Designing a minibinder for a DUF2190 domain-containing protein

The target is a DUF2190 domain-containing protein: MNIPGLITCHKAEVALAARRMVTHGTVPDEITLAVDGSKLIIGVTTLVAASVGEPADVVRSQLTPVIYGGDVVAGDPLTADADGRAIPATAGQFYLGFAEYDGVEDDLGSVWIAPGKLPAASGG

The starting binder is the first template: MIEIDFEKLVEEDEDYPDKFMDELSRKMEEYANENPEISPEEMIENYQYNEERMMEELRERGLL

Every structure and binding outcome here is predicted, not measured.

Q: Is it true that changing the binder's A to D at position 32 and E to T at position 51 would leave binding unaffected?

A: No, predicted binding drops, and the template stays. A32 rests against target F94 and K117, while E51 hydrogen-bonds to target S61. The mutant cannot be placed reliably, but aspartate may suit that aromatic neighbor poorly.

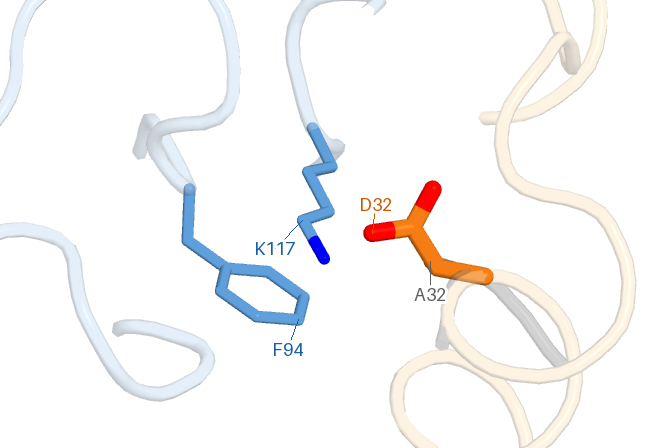
A to D at position 32, overlaid near target F94 and K117, with the old side chain gray, the new orange and target residues blue. Dashes in these pictures mark polar contacts in a single prediction; the text counts only contacts that most of the models share.

Q: Judge the mutant with E to L at position 29, I to V at position 38 and Y to F at position 47: does binding drop?

A: No, predicted binding climbs, and this becomes the template. The binder shifts. Without its hydroxyl, residue 47 loses a hydrogen bond to the target's R60 backbone but lies against S61, I113, A114 and P115, a largely nonpolar patch. L29 reaches target G116 and K117, while V38 makes no lasting contact. No single mutation can take the credit.

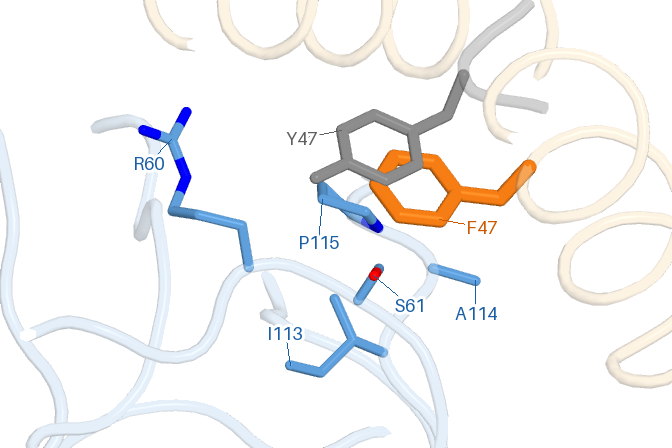
Y to F at position 47, near target R60 and P115.

Q: With E to D at position 12, F to Y at position 47 and E to I at position 51, does the mutant retain less affinity than the template?

A: Yes, far less is predicted, and its placement is uncertain. Isoleucine cannot reproduce E51's hydrogen bonds to target S61 and Q62, and tyrosine may disturb F47's fit. Binder E12 has no regular partner to lose.

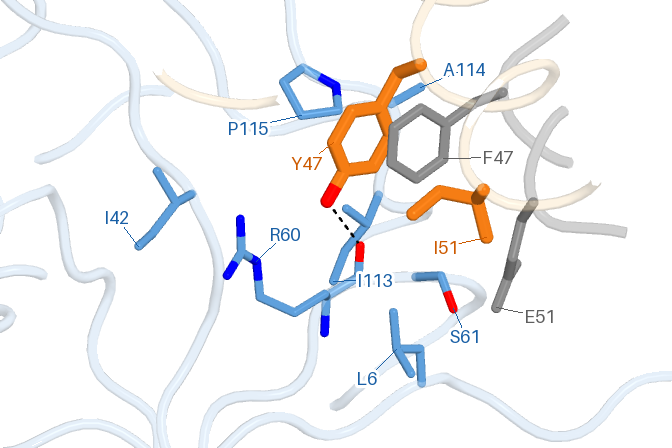
F to Y at position 47 and E to I at position 51, near target S61 and P115.

Q: Could you tell me whether D to T at position 18, P to S at position 40, M to L at position 43 and Q to N at position 48 improve affinity?

A: No, predicted affinity drops. In the template, D18 pairs with target R60, P40 and M43 meet target F98, and Q48 hydrogen-bonds to target Q62. Without a dependable mutant structure, the cause stays open.

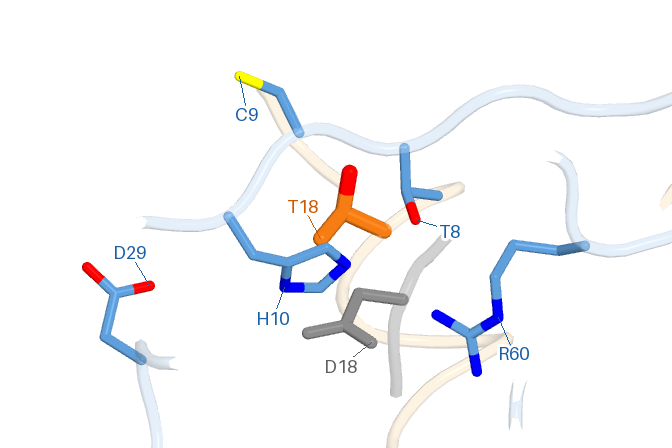
D to T at position 18, near target H10 and R60.

Q: What do D to T at position 18, D to N at position 22, L to E at position 29 and F to Y at position 47 do to affinity?

A: They reduce predicted affinity and leave the docking unclear. Both binder aspartates that form salt bridges with target R60 become neutral, a plausible cost, and two nonpolar contact residues become more polar.

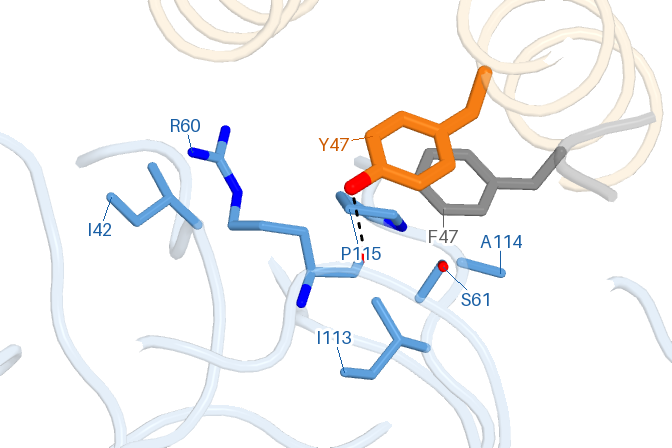
F to Y at position 47, near target S61 and I113.

Q: Is it true that M to D at position 21 and Q to F at position 48 would leave binding unaffected?

A: No, predicted binding falls sharply, with no trustworthy pose. M21 lies against target L6 and R60, where a short, charged aspartate probably packs poorly. Phenylalanine also cannot keep Q48's hydrogen bond to target Q62.

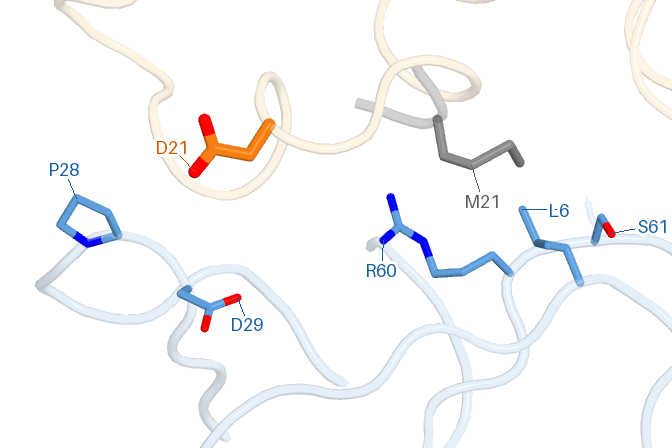
M to D at position 21, overlaid near target L6 and R60.

Q: Judge D to Q at position 18, M to K at position 28, F to M at position 47 and E to H at position 51: does binding drop?

A: Yes, modelled binding drops steeply. The new contacts are uncertain, but losing F47's ring beside target P115, or D18's charge beside target R60, could contribute.

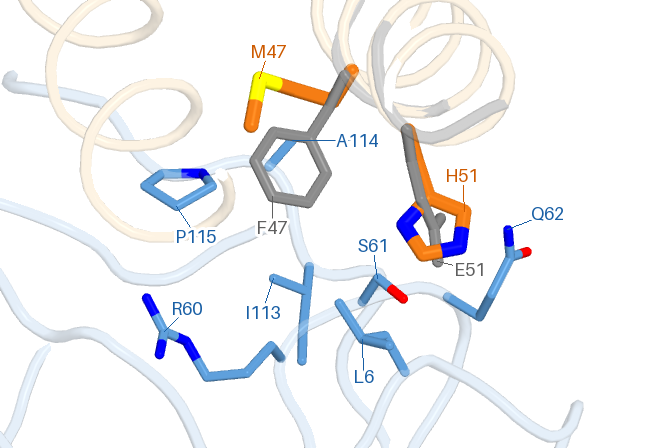
E to H at position 51 and F to M at position 47, overlaid near target S61 and P115.

Q: With P to I at position 17, D to T at position 18, L to E at position 29 and E to L at position 51, does the mutant retain less affinity?

A: No, it is predicted to hold more and becomes the template. In a shifted pose, T18 meets target T8, E29 hydrogen-bonds to the target's L40 backbone, and L51 trades hydrogen bonds for nonpolar contact with target I3. Residue 17 lets go of target L6. Binder T18 and E29 also occur in an earlier losing mutant, so context seems to matter.

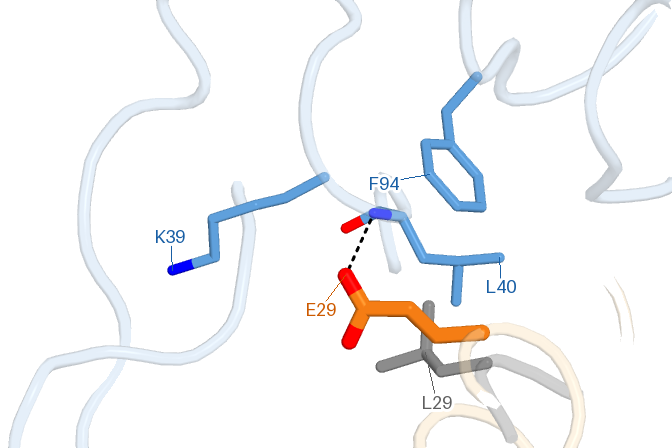
L to E at position 29, overlaid near target L40 and F94.

Q: Could you tell me whether E to S at position 29 and L to M at position 51 improve affinity?

A: No, computed affinity drops. S29 still touches target L40 and F94 but loses the backbone hydrogen bond, perhaps through shorter reach. Residue 51 moves from target I3 to L6.

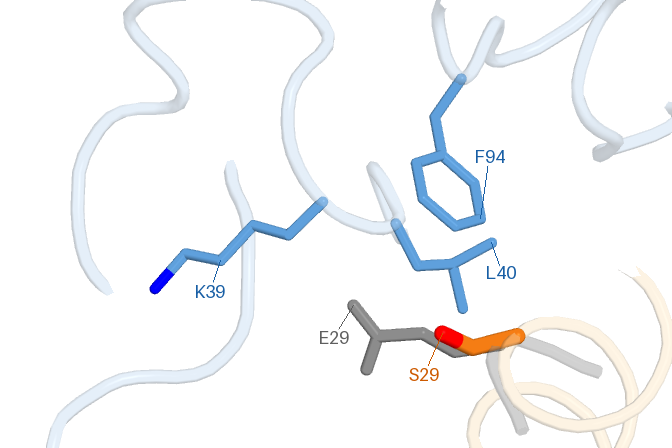
E to S at position 29, near target L40 and F94.

Q: What do Y to M at position 16 and P to I at position 40 do to affinity?

A: They raise predicted affinity, and both join the template. Residue 40 leaves target P119 for F98 and L118, hydrophobic partners suited to isoleucine. That is the likelier explanation, since residue 16 makes no stable contact either way, but neither mutation is tested alone.

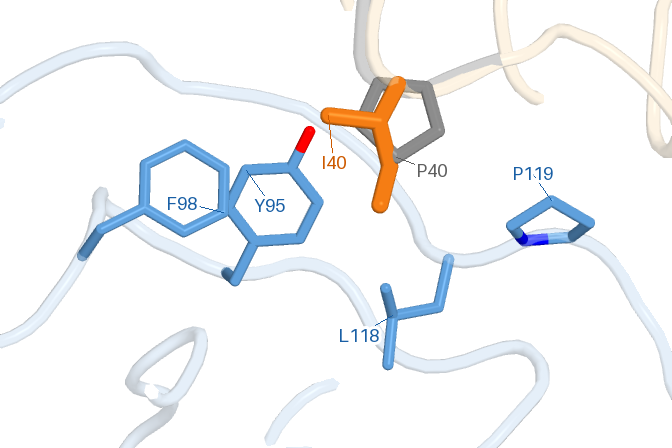
P to I at position 40, near target F98, L118 and P119.

Q: Is it true that D to A at position 22 and E to R at position 29 would leave binding unaffected?

A: No, predicted binding plunges, and no clear pose emerges. Alanine cannot form D22's salt bridge with target R60, and arginine at 29 may be repelled by nearby target K39.

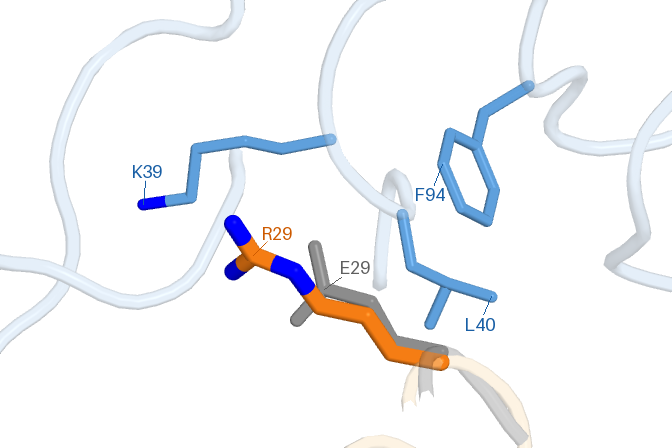
E to R at position 29, overlaid near target K39 and L40.

Q: Judge E to K at position 11, F to Y at position 47 and M to W at position 54: does binding drop?

A: Yes, predicted binding drops greatly, although Y47 keeps the ring's contacts and adds a hydrogen bond to the target's R60 backbone. Bulky W54 loses methionine's contact with target L6, and residue 11 stays off the interface. These contacts hardly explain so large a fall.

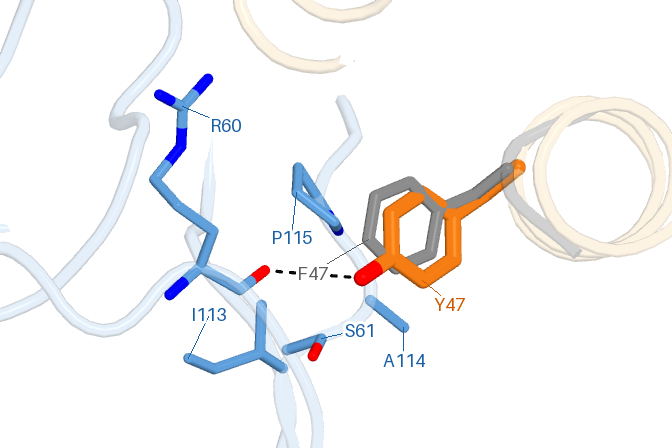
F to Y at position 47, near target R60 and A114.

Q: With K to E at position 8 and V to P at position 10, does the mutant retain less affinity?

A: No, it holds more in the prediction and becomes the template. Neither loop position engages the target, so the effect is presumably indirect, through shape or charge. Binder K19 gains a salt bridge with target D29, L51 moves from target I3 to S61, and binder M55 replaces M54 against target L6.

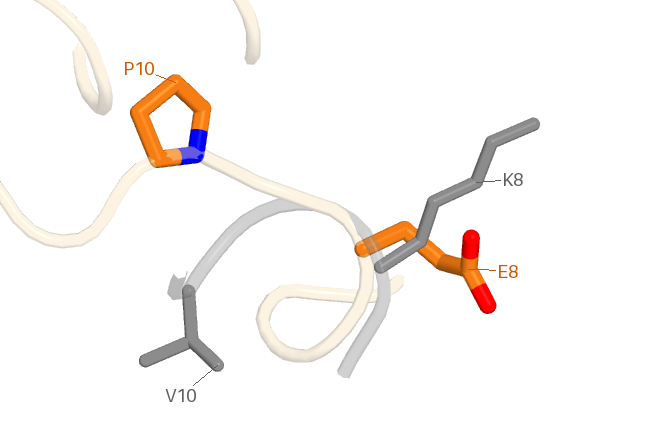
K to E at position 8 and V to P at position 10, with no target residue close enough to draw.

Q: Could you tell me whether K to R at position 19 and M to E at position 21 improve affinity?

A: No, predicted affinity drops. R19 loses the salt bridge with target D29 despite staying positive. E21 keeps methionine's contacts, but placing a charge against target L6 may be costly.

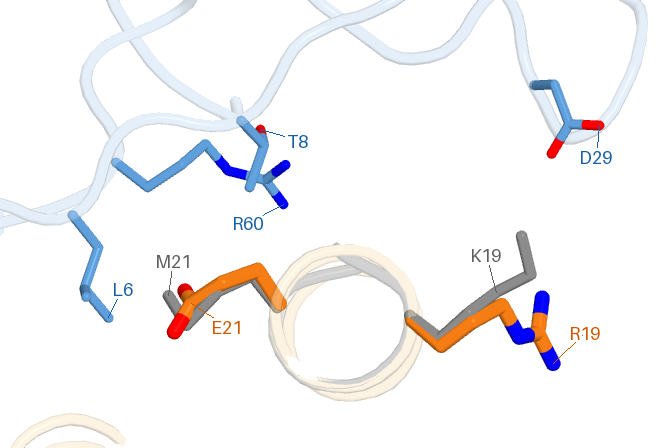
M to E at position 21 and K to R at position 19, near target L6, D29 and R60.

Q: What do I to L at position 17, D to L at position 22, R to K at position 26 and F to Y at position 47 do to affinity?

A: They greatly reduce modelled affinity. L22 gives up the salt bridge with target R60, K26 only grazes target H24, and Y47 loses target I113 and A114. L17's packing on target L6 and T8 and Y47's backbone hydrogen bond apparently cannot compensate.

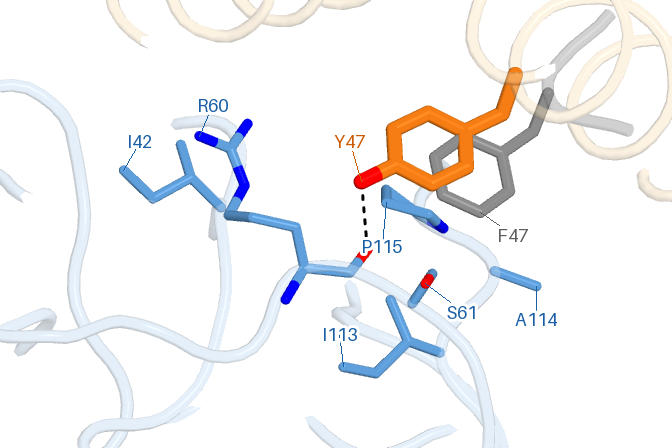
F to Y at position 47, near target R60 and P115.

Q: Is it true that E to Y at position 29 and N to Q at position 33 would leave binding unaffected?

A: No, predicted binding falls heavily. The binder shifts and both positions disengage, losing hydrogen bonds to the target's L40 backbone and K117. The larger side chains may not fit there.

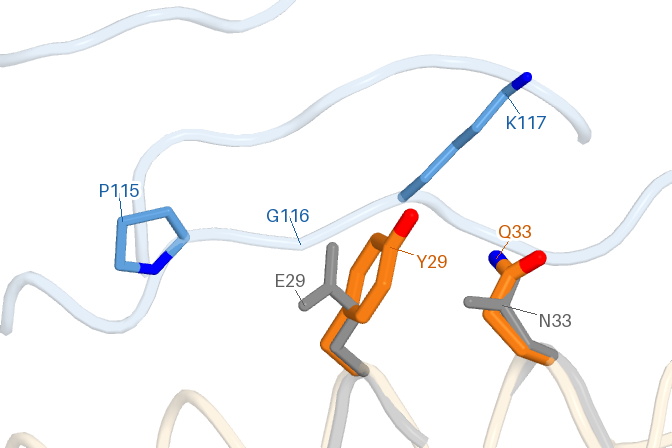
E to Y at position 29 and N to Q at position 33, overlaid near target G116 and K117.

Q: Judge D to E at position 22, R to H at position 26 and M to Q at position 54: does binding drop?

A: Yes, computed binding drops sharply, without a reliable pose. D22 and R26 both lean on target H24, while M54 only brushes target L6. Glutamate keeps D22's charge, but its extra length may spoil the pairing with target R60.

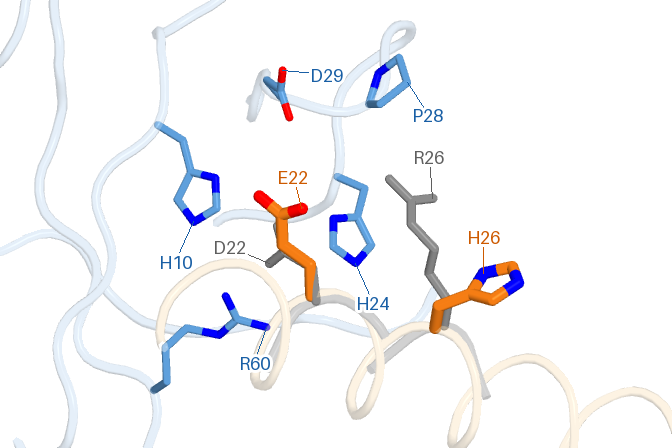
D to E at position 22 and R to H at position 26, overlaid near target H24 and R60.

The best design overall, predicted to bind far better than the start, is the template that gains E8 and P10: MIEIDFEELPEEDEDMITKFMDELSRKMEEYANENPEVSIEEMIENFQYNLERMMEELRERGLL

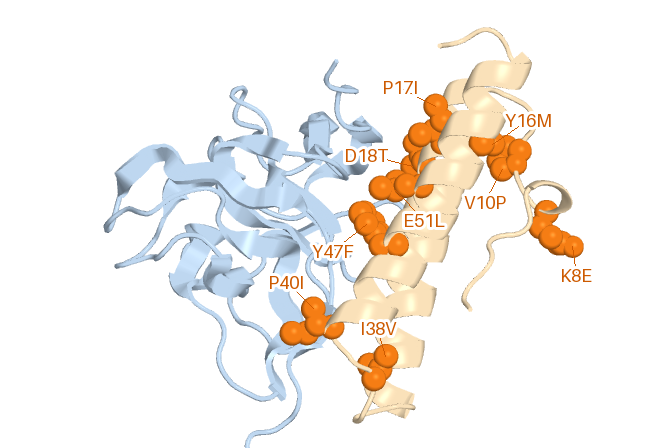
The final complex, with the target pale blue, the binder pale orange and side chains that differ from the start as orange spheres.

On the binder's first helix, the predictions favor an uncharged M21 against target L6, T8 and R60, a short acidic D22 paired with target R60, and S25 and R26 beside target H24. They also favor K19 opposite target D29, small A32 against target F94, and hydrogen bonds from E29 and N33 to the target's L40 backbone and K117, although leucine also serves at 29 in one improved design. On the second helix they favor hydrophobic side chains: I40 and I44 on target F98, F47 on target I113 to P115, L51 by target S61, and M55 on target I3 and L6.

The predictions disfavor acids at binder positions 21 and 32, replacing D22, serine, arginine or tyrosine at 29, and restoring tyrosine at 47. Because every mutant combines mutations, each preference remains an inference.